Antibody Fv design against a Mop domain-containing protein

The target, a Mop domain-containing protein: MNRLRAVVTQIEGEQNLHIITFDYEGSILKMMGLDLPKGLHVKSHVTLGVKPSHVAIAKNLSGELSYSNQLPAKIVSIENGKLLSNILLHVKGSEVQSFLTLSSSMRMNLQVGDDVTLLMKASELFVMEVEGV

The starting Fv: VH: DVQLQQSGAELVRPGASVKLSCKASGYTFPFLYIHWVKQTPVHGLEWIGAINVDTGYTAYSQKFKGKATKTADKSSSTAYMELRSLTSEDSAVYYCTILEFTRPTGGYWGQGTLVTVSS VL: DIVMTQSPKSMSMSVGERVTLSCKASENVGFELSWYQQKPEQSPKLLIYGAAFRHTGVPDRFTGSGSATDFTLTLSSVQAEDLADYYCGQQDGDKVTFGAGTKLELK

A model of the two together, with the target as the first chain:
């Protein structure tokens, strides 16, 4: 499980749908959720979670992507299995894992030291804990 | 380098409470979560819950809500678990552990604490 | 809560035989699954993380596979030191569950 510390900057709601905006070390992150975590408010400090299989990587990105969360990252390690590639990324002050198919990692020629774009859908990001609750 | 040192074995009477400790050292993780696991021959490993030692956040298995209470001392990197209203069914080995399911930095286990509830 | 079902409950094997242990989740857990080995009188030891990645020092004869709900741990050639209980465990959000374990014995 990837964990990112962030601060809530905005909460937008329409009945059962909420869009939450966070400051993650100067970058904007967005989360789409149905229920608000207990005690969540603007200026709450949170730990966000995202599964490694829900983290995508773009190399030499051009054009536009529908991913709400796009962060500059650097590949710091690669561990290849028979069918999967475990990519460890440095992003701001955190390390984030991405699980790719081995074929995708090879097709993209991912190497340690590559500068890439880390991608996360707003629907796959979640609040793991709210500080002080 | 990471070590989890647990408190010693406990022999207690039914209806009593016991407080177990787990001290973490040698870690460099930005997020220290201590998990507690009960082990018996019948049920094997049962997850009790976890605590974030840095923030005090707790998660509990539904089965162990009301039985177990977790606390932590951030300054000493020590987690505690209190078991209350002990019965013979609480006799077990209790582990503290650092669990990660996608990272090699998990899988550190304490030595276990035997709790025996005897009348 | 997600229920993890391990099978078989126990098995007896000869050295050199191929062994396959099963772990099934009641819900899709993706790749958030680990395998643990526990020898008598010892704490559990991490063997496999992320369903398929061997932890440092784990012999190549151990192979994890599967995703979503169906997972296996395969020993290509069982050795005497592989006598142990084997557990799968998963995390979903902030909660963890383990299987009941499989006991591996030698004939």

The site spans strands and loops of the target, including Met1, Arg3 and Arg5, the Lys51 to His54 loop, a patch around Leu84, Gln97 and Phe99, and the stretch from Phe126 to Glu131. Antibody residues are marked HC (heavy chain) or LC (light chain) and numbered sequentially along each chain; unmarked residues are the target's. All structures and binding effects here come from computation, and nothing is measured. Each step mutates the baseline, the best design so far.

The first step, HC T102P with LC F31L, is predicted to be damaging. HC Thr102 hydrogen-bonds to Gln97 and the Met1 backbone and rests against Pro52 and Phe99. Proline, with neither a hydroxyl nor a backbone NH, keeps none of this. LC Leu31 retains Leu84 and Phe99 but loses Ser53, so either mutation may contribute.

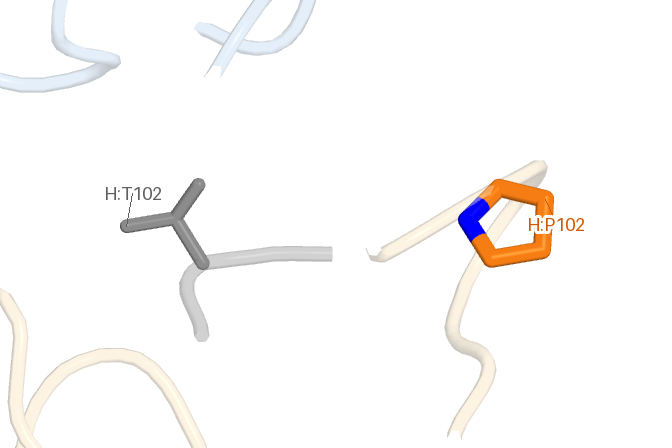
HC T102P, with no target residue near enough to draw; close-ups show old side chains in gray, new ones in orange and target residues in blue. In every panel, a dashed line is a polar contact in that particular model; the description keeps to bonds found in a majority of the models.

With HC E100P and LC E32G, the modelled interface deteriorates sharply. The mutations remove a salt bridge to Arg3 and a contact with Lys51, respectively. The variant cannot be placed reliably, but losing acidic partners for these basic residues is a plausible cause.

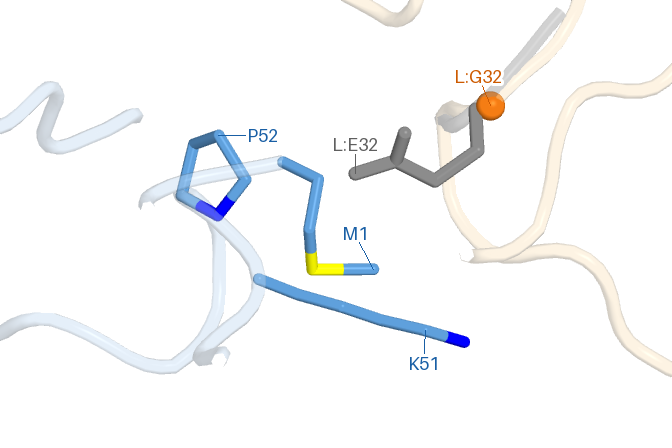
LC E32G, overlaid on the baseline pose beside Met1, Lys51 and Pro52.

HC R103S with LC F53Y is predicted to be severely damaging. In the baseline, HC Arg103 hydrogen-bonds to Asn2, Gln97 and the Glu95 backbone, while LC Phe53 lies against Glu79, Leu84, Asn86 and Phe99. Serine shortens one side chain and tyrosine adds a hydroxyl to the other, but the resulting pose is too uncertain to show which matters.

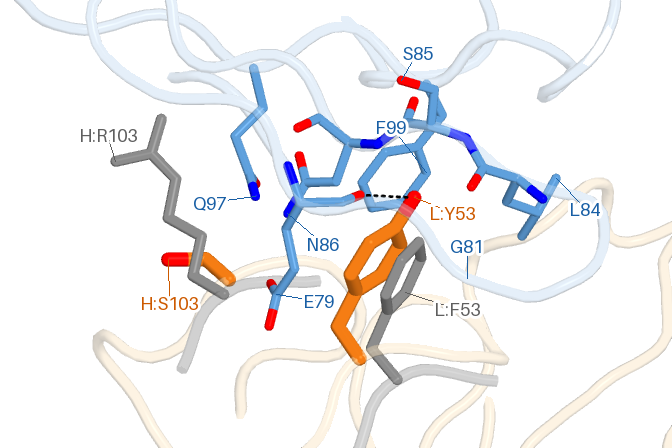
LC F53Y and HC R103S, with Glu79, Leu84, Asn86, Gln97 and Phe99.

Next come HC Y57F, HC T102H and LC G50N, and the modelled interface deteriorates greatly, leaving no dependable pose. HC Tyr57, beside Glu129, loses its hydroxyl. The other mutations both add bulk near Phe99, where room may be limited.

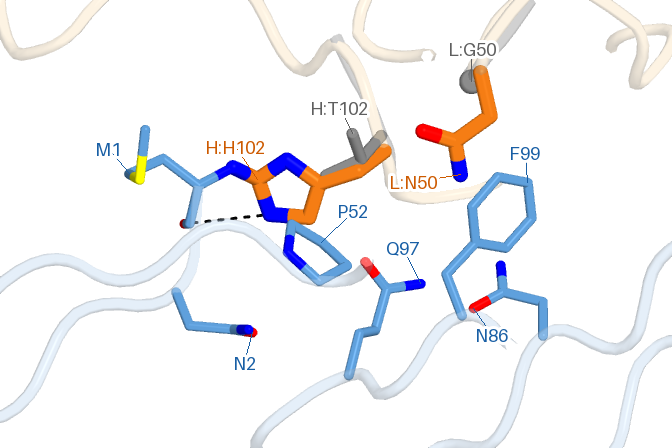
HC T102H and LC G50N, with Met1, Pro52, Gln97 and Phe99.

Combining HC Y33F, T55G and Y57A is predicted to be highly damaging. All three original residues meet Glu129, the first two through hydrogen bonds and the third through packing. The new contacts are uncertain, but removing the hydroxyls and a ring probably leaves that carboxylate poorly supported.

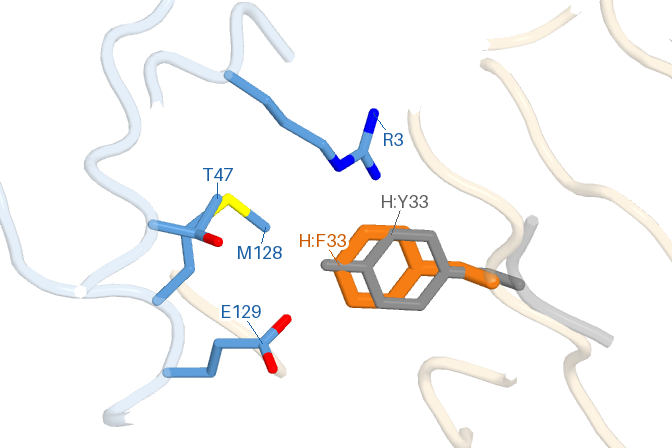
HC Y33F, with Arg3, Thr47, Met128 and Glu129.

With HC F31H, HC Y33R and LC D94N, the modelled interface improves. HC Arg33 forms a salt bridge to Glu129 where tyrosine made a hydrogen bond, although it sits near the like charge of Arg3. LC Asn94 hydrogen-bonds to the Met128 backbone, whereas aspartate had no stable contact. HC His31 keeps Arg5 but leaves Arg3. Elsewhere, LC Glu32 engages Met1 and HC Thr55 loses its bond to Glu129. The new polar pairings plausibly outweigh the losses, and all three mutations enter the baseline.

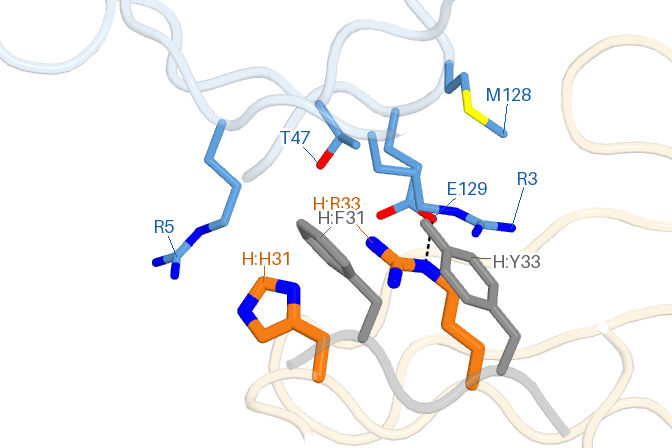
HC Y33R and F31H, with Arg3, Arg5, Met128 and Glu129.

HC R33H, HC Y57N and LC N94M together are predicted to be strongly damaging. HC His33 reduces the Glu129 salt bridge to a hydrogen bond. HC Asn57 bonds to Glu129 and the Val130 backbone, giving up tyrosine's bond to the Met128 backbone. LC Met94 touches Met128 but also loses its bond there. The new contacts appear to be poor substitutes for the old.

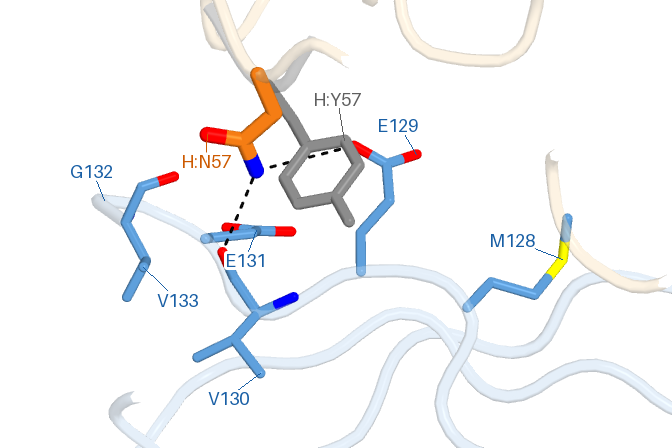
HC Y57N, with Met128, Glu129, Val130 and Glu131.

After HC T102I, HC R103P and LC N94L, the modelled interface deteriorates severely. Nonpolar residues replace hydrogen-bonding partners of Met1, Asn2, Glu95, Gln97 and Met128, and proline may also distort the third HC binding loop. No reliable pose is available to check either explanation.

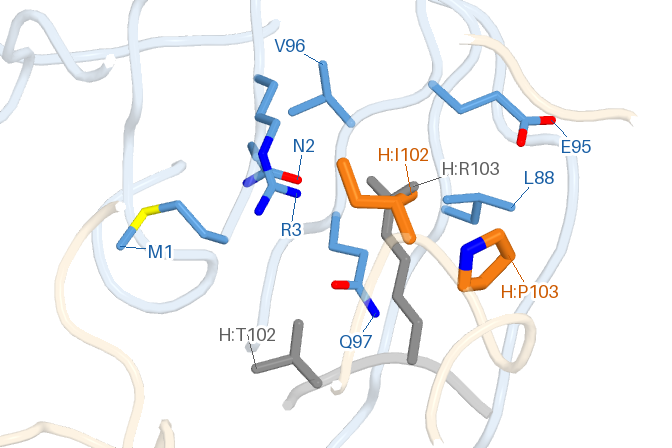
HC T102I and R103P, overlaid on the baseline pose beside Met1, Asn2, Glu95 and Gln97.

Pairing HC T55R with LC G50L is predicted to be very damaging. HC Thr55 rests against Glu131, and LC Gly50 just grazes Phe99. Arginine might seem suited to the acidic neighbour, but both replacements are much larger. Crowding is possible, though the variant's placement is unresolved.

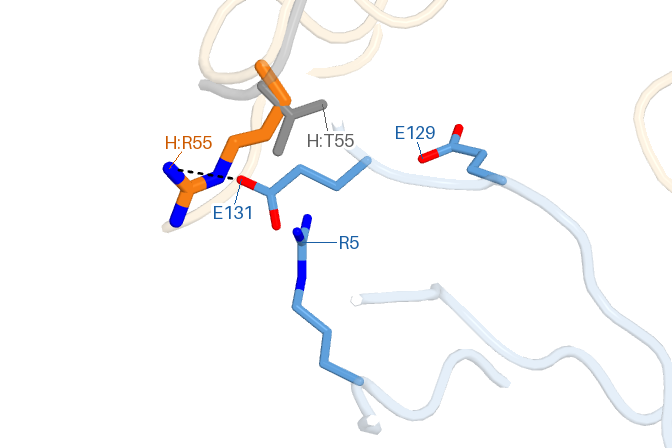
HC T55R, with Arg5, Glu129 and Glu131.

HC P30T with LC G30D is predicted to be advantageous. Where glycine only brushed Lys51, LC Asp30 lies against it and hydrogen-bonds to Ser53, a sensible setting for a carboxylate. HC Thr30 gains a marginal contact with Arg5, and LC Asn94 adds packing with Met128. The aspartate looks the likelier contributor, but is not tested alone. Both mutations are carried forward.

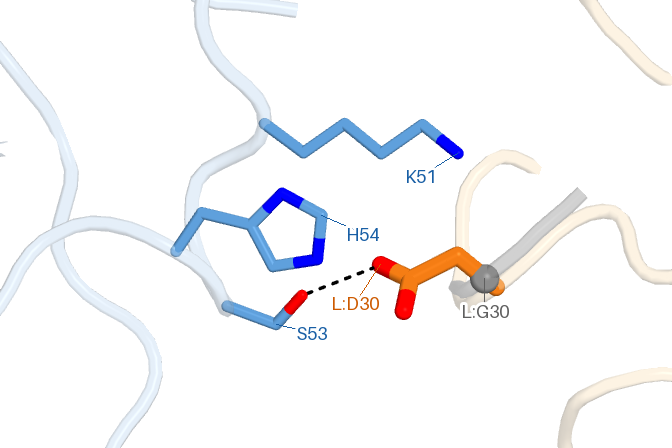
LC G30D, with Lys51, Ser53 and His54.

On adding HC T30D, LC Y49K and LC G93F, the modelled interface deteriorates sharply. HC Asp30 loses touch with Arg5, and LC Lys49 only skims Glu79, to which tyrosine was hydrogen-bonded. LC Phe93 settles against Phe126, but HC Thr102 loses its Pro52 contact and its bonds to Gln97. A local gain may therefore come with disruption elsewhere.

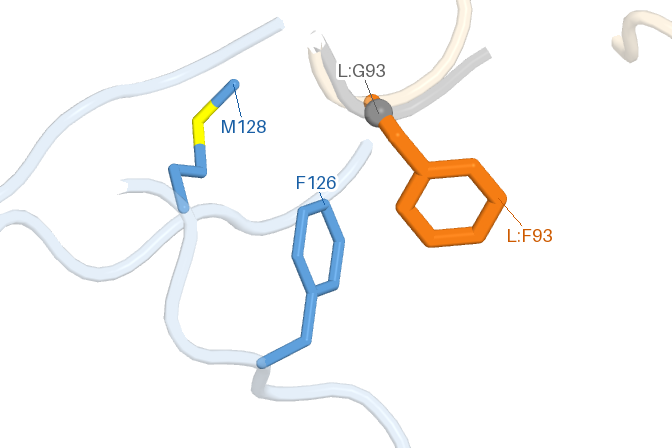
LC G93F, with Phe126 and Met128.

The reversions HC H31F and R33Y, together with HC T102I, are predicted to be damaging. HC Phe31 regains Arg3, and HC Ile102 packs broadly and keeps the backbone bond to Gln97, but cannot make threonine's side-chain bonds. The salt bridges from HC Arg33 to Glu129 and HC Glu100 to Arg3 both disappear. Extra packing and new bonds from LC Asn94 apparently do not compensate.

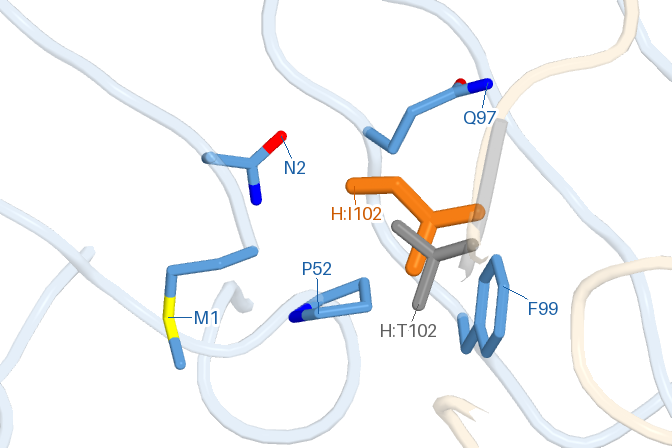
HC T102I, with Met1, Asn2, Pro52, Gln97 and Phe99.

With HC F29D and LC Y49L, the modelled interface improves, and both join the baseline. Neither new residue contacts the target consistently. LC Tyr49's bond to Glu79 is lost, while HC Arg103 gives up contacts with Asn2, Glu95 and Gln97 and approaches the like charge of Arg3. The contacts do not explain this gain.

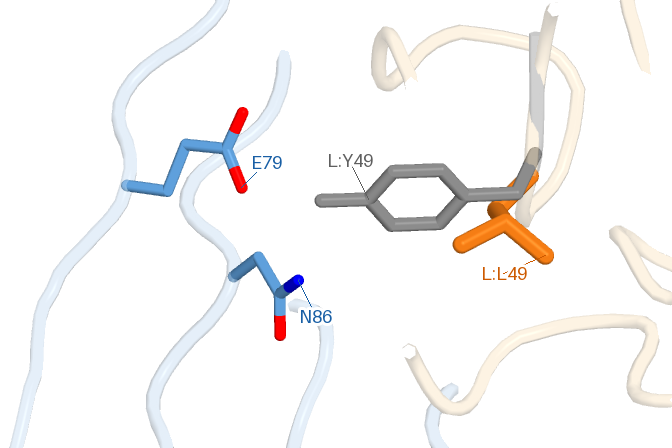
LC Y49L, with Glu79 and Asn86.

HC E100S plus LC G50S is predicted to be damaging. HC Ser100 cannot maintain the salt bridge to Arg3. LC Ser50 meets Phe99, but LC Phe53 loses its own contact with that ring. As with earlier mutations at these positions, lost charge or added bulk could be responsible.

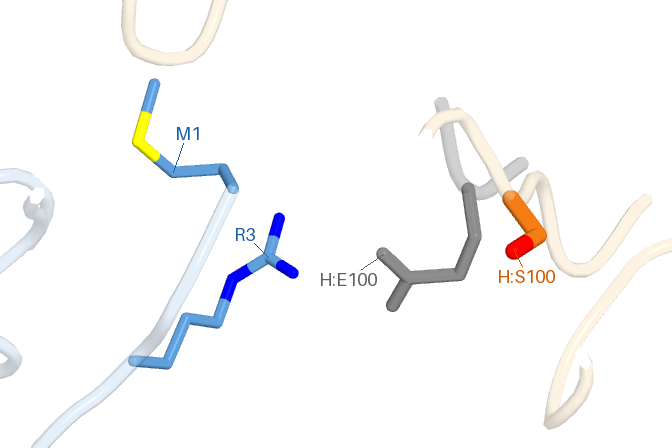
HC E100S, with Met1 and Arg3.

Under HC T102Y and LC G50F, the modelled interface deteriorates greatly. Large rings replace two small residues beside Phe99, including the threonine that bonds to Met1 and Gln97. Overfilling is a reasonable inference, although no trustworthy pose emerges.

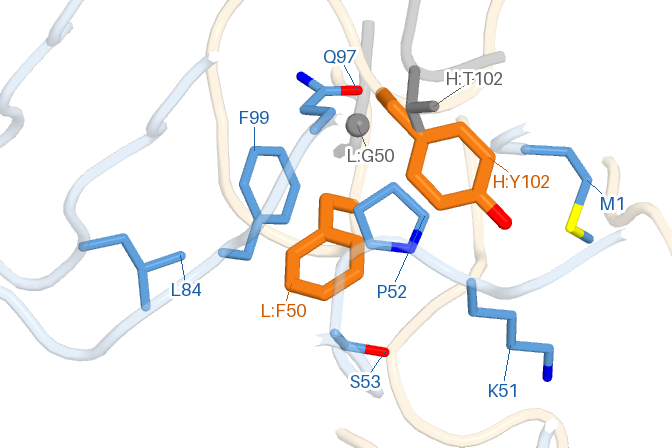
HC T102Y and LC G50F, with Met1, Pro52, Leu84, Gln97 and Phe99.

The best design carries HC F29D, P30T, F31H and Y33R with LC G30D, Y49L and D94N. Its interface is modelled with confidence and is predicted to be far better than the starting one.

Its sequence: VH: DVQLQQSGAELVRPGASVKLSCKASGYTDTHLRIHWVKQTPVHGLEWIGAINVDTGYTAYSQKFKGKATKTADKSSSTAYMELRSLTSEDSAVYYCTILEFTRPTGGYWGQGTLVTVSS VL: DIVMTQSPKSMSMSVGERVTLSCKASENVDFELSWYQQKPEQSPKLLILGAAFRHTGVPDRFTGSGSATDFTLTLSSVQAEDLADYYCGQQDGNKVTFGAGTKLELK

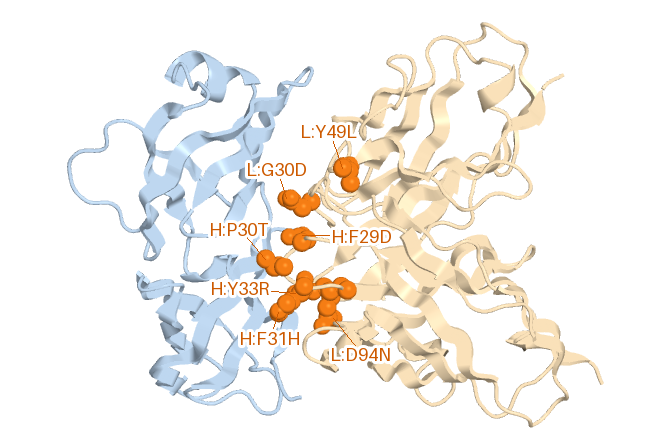
The final complex, with the target in pale blue, the Fv in pale orange and mutated side chains as orange spheres.

Against this target, the predictions favor complementary charges and well-placed hydrogen bonds, though every step mixes mutations and so proves none individually. They favor arginine at HC 33 facing Glu129, supported by HC Asn52 and HC Tyr57, glutamate at HC 100 facing Arg3, and aspartate at LC 30 beside Lys51 and Ser53. Small, polar HC Thr102 suits Met1 and Gln97, LC Glu32 also bonds to Met1, and LC Asn94 and HC Tyr57 supply bonds to the Met128 backbone. The rings of LC Phe31 and LC Phe53 cover Leu84 and Phe99, while the bond from LC 49 to Glu79 appears dispensable. The predictions disfavor designs that enlarge LC Gly50, replace HC Thr102 or HC Tyr57, neutralize HC Glu100, or trade the central polar contacts for hydrophobic bulk.